# Designing a minibinder against GrpE

The target is protein GrpE from Bacillota.

Target sequence: MNRGESMAKEKKEKKVDEEVKQEETEVVEETATDSLEDKVAKLEEEVNTWKTDYYKVFADMENSKRRLEKEHQNSMKFMMQDFIEELLPVVDNFERSLNVQEPSEEIQTFLKGYQMIFDQLMAILEKNGVEAIEAQGKEFDPNFHQAVMTTNDENFDSNIVVEELQKGYKLKDRVIRASLVKVNE

Starting binder sequence: SEMQEILEELLELLREYGERVIEILEAGDDEEAREELKEVIEEMGEAVGEKVAAFARAAREDDDDDDDD

Co-folded model of the target and the binder:
Amino acid sequence: MNRGESMAKEKKEKKVDEEVKQEETEVVEETATDSLEDKVAKLEEEVNTWKTDYYKVFADMENSKRRLEKEHQNSMKFMMQDFIEELLPVVDNFERSLNVQEPSEEIQTFLKGYQMIFDQLMAILEKNGVEAIEAQGKEFDPNFHQAVMTTNDENFDSNIVVEELQKGYKLKDRVIRASLVKVNE
Amino acid sequence: SEMQEILEELLELLREYGERVIEILEAGDDEEAREELKEVIEEMGEAVGEKVAAFARAAREDDDDDDDD
Repeated sequence: MNRGESMAKEKKEKKVDEEVKQEETEVVEETATDSLEDKVAKLEEEVNTWKTDYYKVFADMENSKRRLEKEHQNSMKFMMQDFIEELLPVVDNFERSLNVQEPSEEIQTFLKGYQMIFDQLMAILEKNGVEAIEAQGKEFDPNFHQAVMTTNDENFDSNIVVEELQKGYKLKDRVIRASLVKVNE
Repeated sequence: SEMQEILEELLELLREYGERVIEILEAGDDEEAREELKEVIEEMGEAVGEKVAAFARAAREDDDDDDDD
């Protein structure tokens, strides 16, 4: 493509169409038109390349944002599971204290405040997807229940949970602690 | 993280106050026990309430950056 070899071929074609000013005026119009068309095509390609690069960068940014959001949500989920696992013995103690037998009227009044604190805690847990597992009267399900005792009660069908010995909990669809139950044979 | 620290502090508060309440209830029902129980429950309500509010604020600030949920 130079003035040497390619220009020698192009000079033959252009020397059929030589580089003189008069032919250069006509050749300049044809060459300028062809050169202008080539410049326009190159600029259009560059614009399309920049558009493509822009959309790729934008897409990469959106994908990175979604990945970071998912990683954050997973970190929150893991943190909540660990917290709930450690909190459950405390919840059990709250319930035990609130079930004190025959408290005096003054103690009952103070336990109302304790109950309010417990209700506030449970409300926050429920907003975050914590639910008590229902066990009493349900069919035994080893995914949700752990049988620690059995009985033979004619009033219940086989494999029915007769009694809940310890309340189980789940976080959304994941069992954090199975209910400890007595199951009918 | 900030939310993890808040949850750990909340857990410690709940353990400590829960044990104190149980100890008071087991010690019996006299005037000293009633006064102590009232004070412990009031302290617990303030301390737990502060941590719960702090956690809710931290969780909301994270969620406000996410419009797709």

Every structure and every rise or fall in rank described here is computed rather than measured.

## 1. Y17M

Tyr17, in the binder's first helix, has no consistent contact with the target. With methionine in its place, the variant ranks much lower than the starting sequence, which remains the working design. No reliable binding pose emerges. Target contacts do not explain the drop, though the ring may support the binder's own fold.

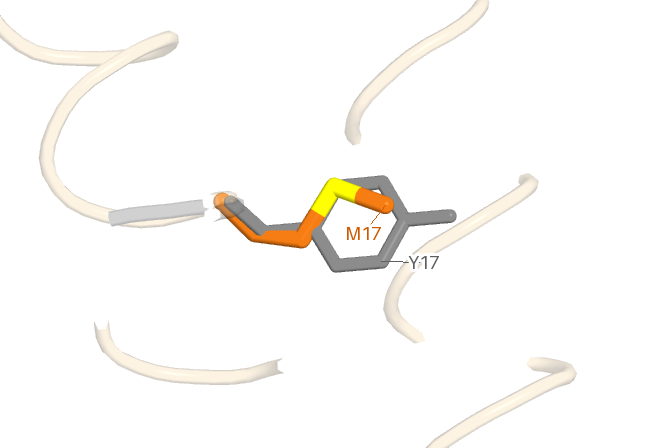
Y17M overlaid on the earlier pose, with the old side chain gray and the new one orange; target residues, blue in close-ups, are too distant to appear. Throughout, dashed lines are the polar contacts of just the one model drawn; the text goes by what most predictions agree on, which may be fewer bonds.

## 2. R34H

Arg34, in the binder's second helix, lies against target Glu106 and forms a salt bridge with it. The histidine variant ranks far lower and cannot be placed on GrpE with confidence. Histidine is shorter and mostly uncharged, so it probably cannot maintain the ion pair.

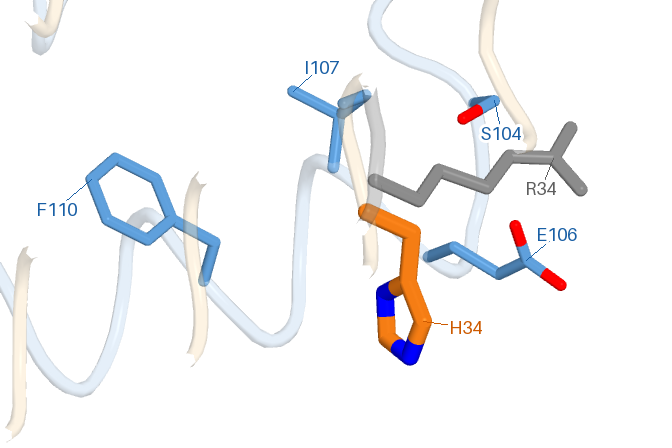
R34H with target Ser104, Glu106, Ile107 and Phe110.

## 3. F55Y

This replacement adds a hydroxyl to binder Phe55, which rests on target Met80 from helix 2. The result ranks much lower, and its pose is uncertain. Burying a polar group beside methionine may cost more than it returns.

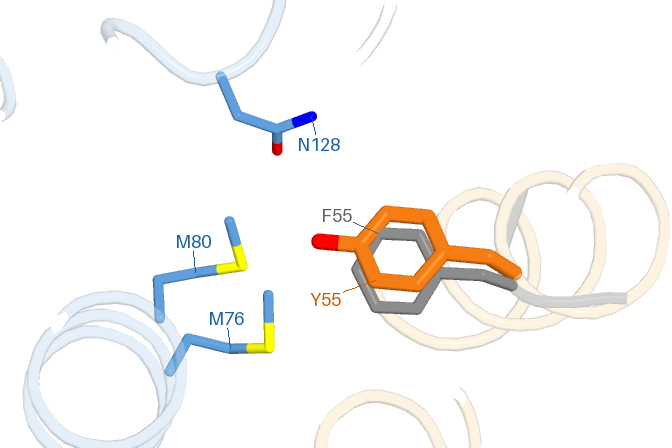
F55Y overlaid on the earlier pose, with target Met76, Met80 and Asn128.

## 4. R34V

Valine replaces binder Arg34, the salt-bridge partner of target Glu106. This variant ranks far below the working design and yields no dependable pose. Valine and histidine both lack arginine's reach and steady positive charge, suggesting that the position needs one or both.

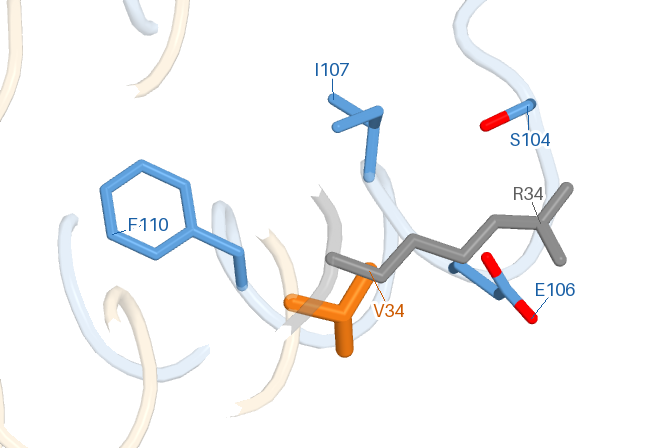
R34V with target Ser104, Glu106, Ile107 and Phe110.

## 5. L25I

Binder Leu25, which touches target Ser97 from late in helix 1, becomes isoleucine. The variant ranks much lower, leaving the binding mode unresolved. The two side chains are equal in size, but isoleucine branches closer to the backbone and may fit this spot poorly.

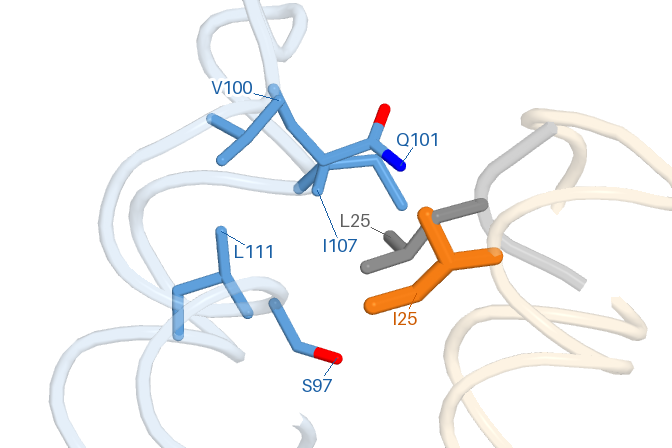
L25I with target Ser97, Val100, Gln101, Ile107 and Leu111.

## 6. D62H

Asp62, toward the end of binder helix 2, sits against target His72 and hydrogen-bonds to it. Histidine here ranks far lower. The modelled complex is unreliable, but a carboxylate is plausibly a better partner for the target's histidine than another imidazole ring.

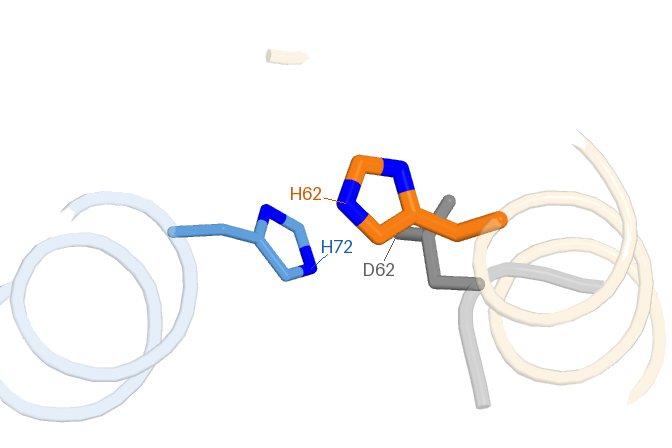
D62H overlaid on the earlier pose, with target His72.

## 7. D66L

Leucine replaces Asp66, which lies in the acidic end of binder helix 2, close to the likewise negative target Glu69. The variant ranks higher and becomes the working design.

Leu66 packs against target His72, while binder Ile22 shifts its contact from target Asn93 to Ser97. The gain may come from relieving charge repulsion, from adding a nonpolar surface against the histidine ring, or from both.

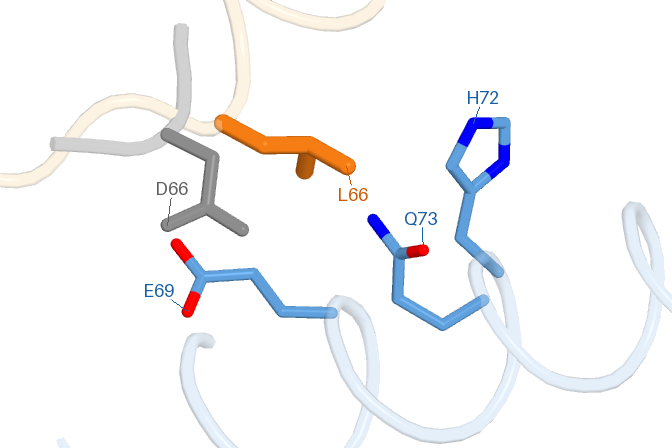
D66L with target Glu69, His72 and Gln73.

## 8. K38D

Lys38, in binder helix 2, lies against target Phe110. Changing it to aspartate gives a variant that ranks much lower, with no trustworthy pose. Lysine's long hydrocarbon stem can cover an aromatic ring, whereas aspartate likely offers too little surface and adds negative charge to an already acidic helix.

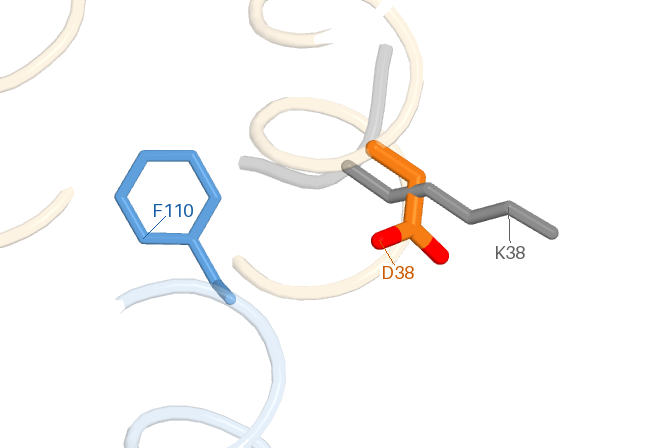
K38D with target Phe110.

## 9. M3L

Near the start of helix 1, binder Met3 nestles against target Met76 and Met79. The leucine variant ranks far lower. Leu3 still touches both methionines, so the contacts do not account for the result. An unbranched, flexible side chain may simply fit them more closely.

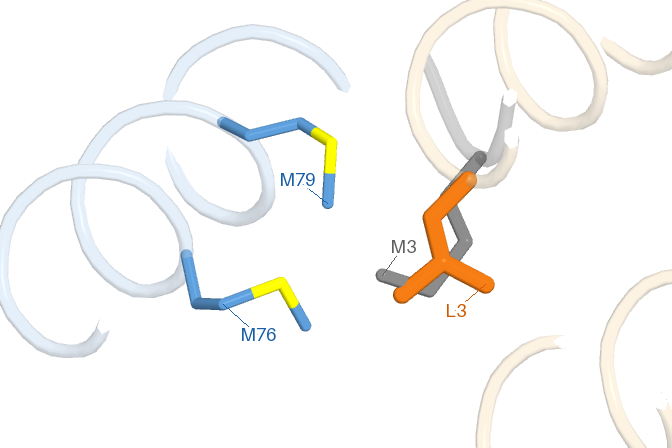
M3L with target Met76 and Met79.

## 10. L37D

Aspartate replaces Leu37 of binder helix 2, which in the working design contacts target Ile107 and Phe110. This ranks much lower, and the binder's position becomes uncertain. A charge in this hydrophobic patch would probably lose its surrounding water without finding a partner.

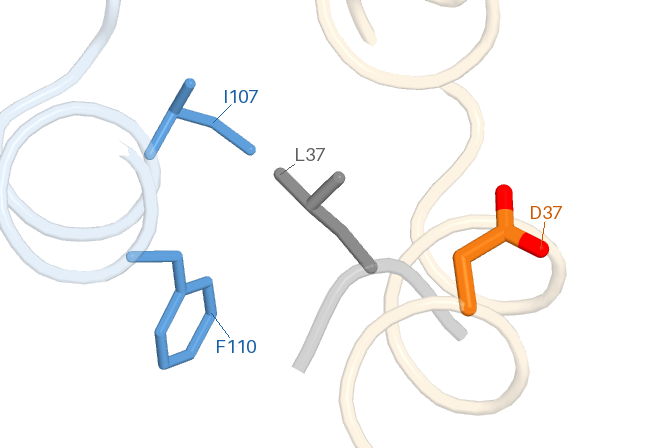
L37D overlaid on the earlier pose, with target Ile107 and Phe110.

## 11. L25Y

Binder Leu25, still resting on target Ser97, becomes tyrosine. The variant ranks far lower and has no well-defined pose. Since both a larger ring and a differently branched isomer fare poorly, the site seems to favor leucine's particular shape.

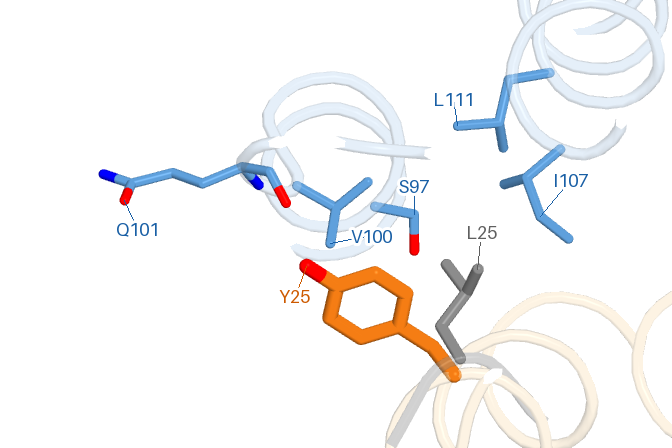
L25Y overlaid on the earlier pose, with target Ser97, Val100, Gln101, Ile107 and Leu111.

## 12. K38M

Methionine takes the place of binder Lys38, next to the ring of target Phe110. It ranks much lower, and no convincing complex is predicted. Methionine is long and flexible too, so length alone appears insufficient. Like aspartate, it removes a positive charge, which may help balance nearby glutamates on the binder's own helix.

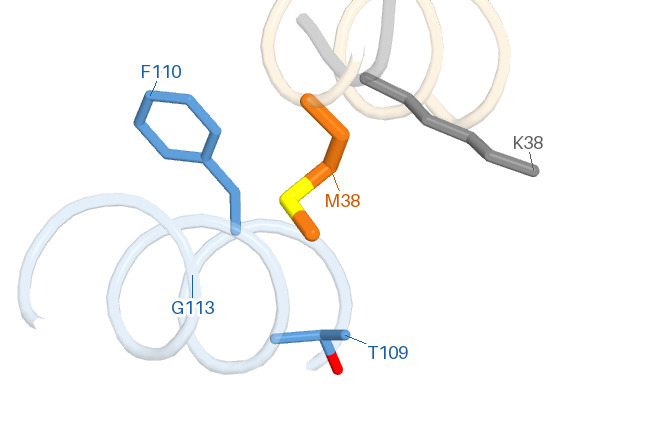
K38M with target Thr109, Phe110 and Gly113.

## 13. D29G

Asp29, in the loop between the binder's helices, hydrogen-bonds to target Ser104. With glycine there, the design ranks far lower and its placement is in doubt. Glycine has no side chain to offer the serine and may also loosen the turn.

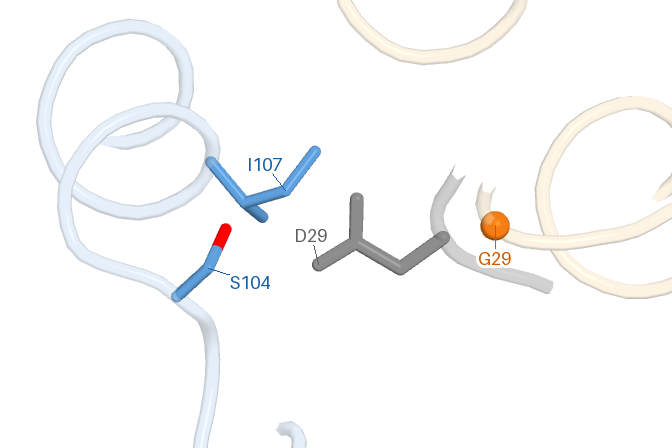
D29G overlaid on the earlier pose, with target Ser104 and Ile107.

## 14. I22Q

This variant puts glutamine at Ile22 of binder helix 1, which currently touches target Arg96 and Ser97. It ranks much lower, without a reliable pose. Although those neighbors are polar, their carbon atoms may be better served by a compact hydrophobic partner than by a flexible amide.

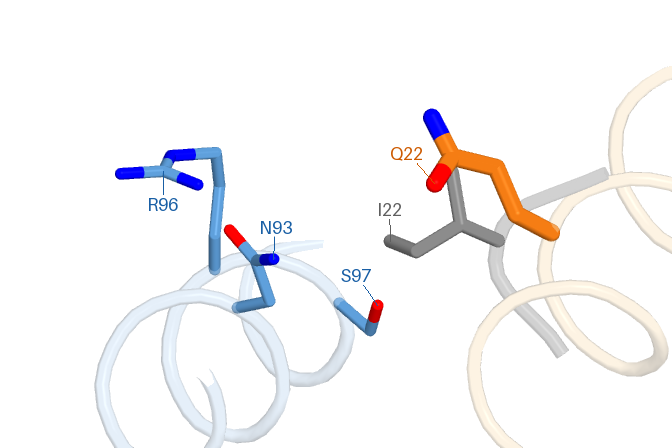
I22Q with target Asn93, Arg96 and Ser97.

## 15. L11Q

Leu11, in binder helix 1, fits against target Phe83, Glu86 and Leu87. Glutamine at this position ranks far lower, and the prediction does not settle on a binding mode. The likely cause is a polar amide pressed into a largely nonpolar surface.

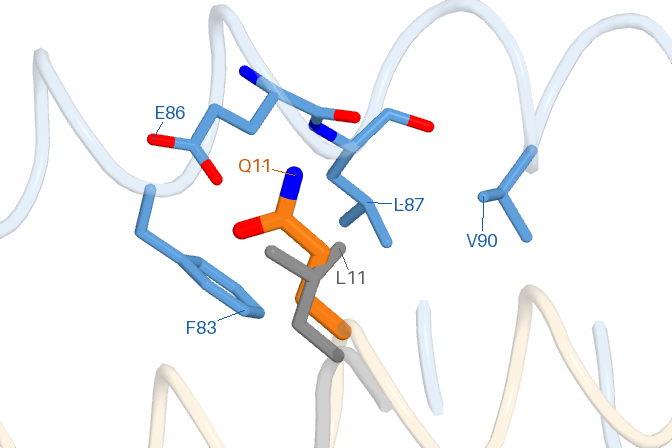
L11Q overlaid on the earlier pose, with target Phe83, Glu86, Leu87 and Val90.

## 16. G18N

Asparagine replaces Gly18 of binder helix 1, which only grazes target Tyr114. The variant ranks higher, so G18N joins D66L in the working design.

Asn18 hydrogen-bonds to target Tyr114 and the backbone of Val90, and it rests against Phe94. Elsewhere, binder Ile22 returns from target Ser97 to Asn93, binder Val52 picks up target Gln120, and binder Leu10 loses touch with target Phe83. The small amide probably fills space left by glycine while satisfying polar groups within the interface.

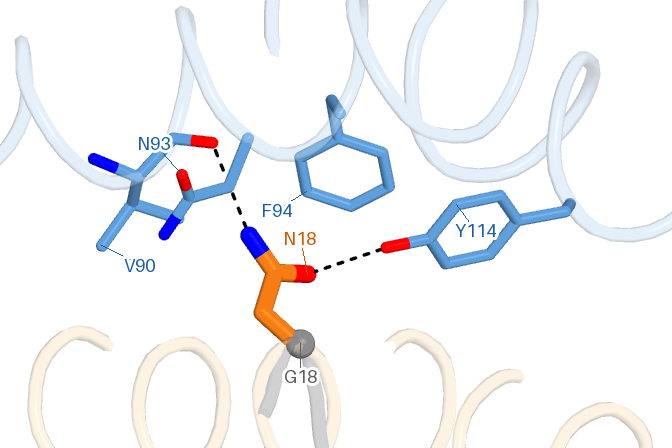
G18N with target Val90, Asn93, Phe94 and Tyr114.

## 17. A56E

Ala56, in binder helix 2, makes no lasting contact with GrpE. Its replacement with glutamate ranks higher and is carried into the working design. Glu56 lies along target Ile124 and forms a salt bridge with Lys127. The longer side chain seems to suit both neighbors, offering its stem to the isoleucine and its charged tip to the lysine.

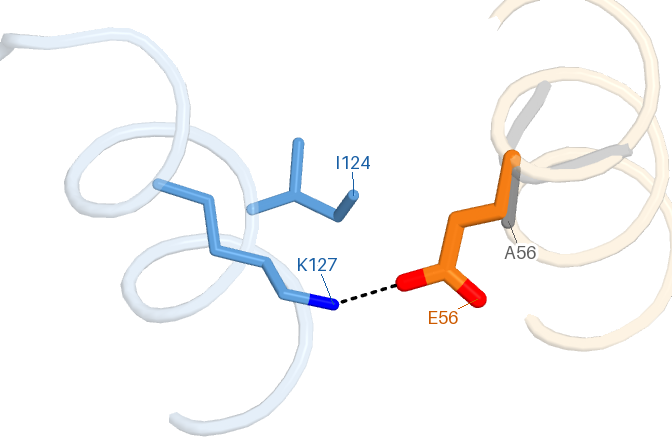
A56E with target Ile124 and Lys127.

## 18. K38D

Aspartate again replaces binder Lys38 beside target Phe110, now in a design carrying D66L, G18N and A56E. The variant ranks lower, and lysine stays.

Asp38 has no consistent target contact. Binder Leu25 loses target Ser97, and binder Asp29 loses target Ser104 and Ile107. Binder Asp30 takes over the hydrogen bond to Ser104, while binder Val21 reaches Phe110. Removing the lysine thus appears to disturb the whole loop end of the binder. The drop is milder than in variant 8, perhaps because the contacts added since then help hold the pose.

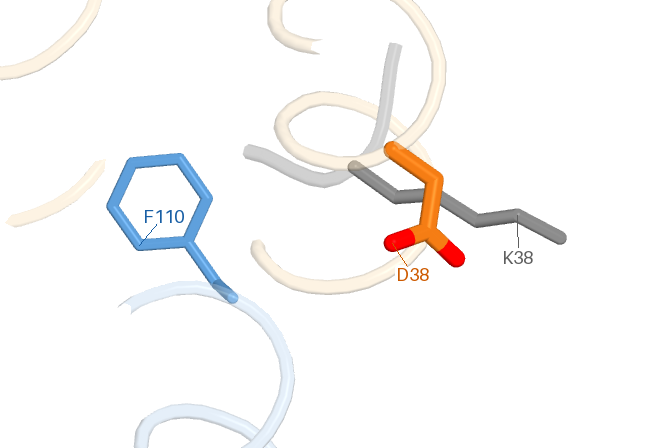
K38D with target Phe110.

## Final design

The best design overall carries G18N, A56E and D66L. It ranks far higher than the starting sequence, and its interface is predicted with confidence.

Final binder sequence: SEMQEILEELLELLREYNERVIEILEAGDDEEAREELKEVIEEMGEAVGEKVAAFERAAREDDDDLDDD

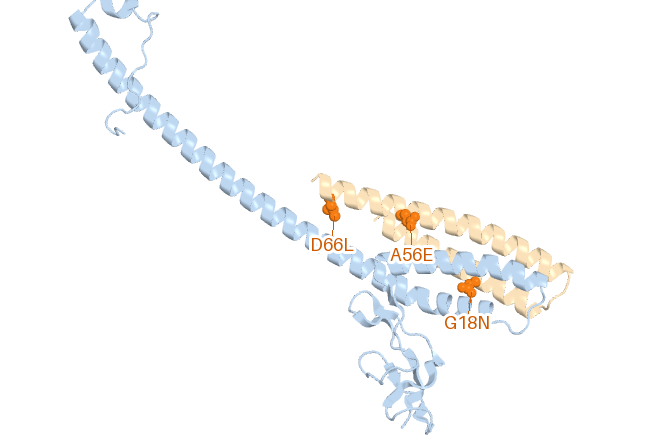
The final complex, with GrpE pale blue, the binder pale orange and the side chains changed by G18N, A56E and D66L as orange spheres.

## What GrpE wants from a binder

The predictions favor two helices presenting a mostly hydrophobic face. In binder helix 1, Met3, Leu7 and Leu11 cover target Met76, Met79, Phe83 and Leu87, while Ile22 and Leu25 meet target Asn93 and Ser97. Binder Leu14, Val21, Leu37, Ile41, Met44 and Val48 cover the patch around target Phe94, Phe110, Tyr114 and Ile117, though of these only Leu37 is tested by replacement. Within this face, a small amide at binder position 18 is preferred to glycine and bonds to target Val90 and Tyr114.

Around the hydrophobic face, the predictions favor matched polar partners: binder Arg34 with target Glu106, Glu56 with target Lys127, Asp29 with target Ser104, and Asp62 with target His72. Binder position 38 does best with a long, positive side chain against target Phe110. At binder position 66, leucine against target His72 is preferred to an acid near target Glu69.

The predictions disfavor polar or charged replacements at binder positions 11, 22 and 37, and loss of the positive residues at 34 and 38. They also disfavor replacing binder Tyr17 with methionine, despite its lack of a steady target contact. Chemical similarity is no guarantee either, since M3L, L25I and F55Y all rank far lower.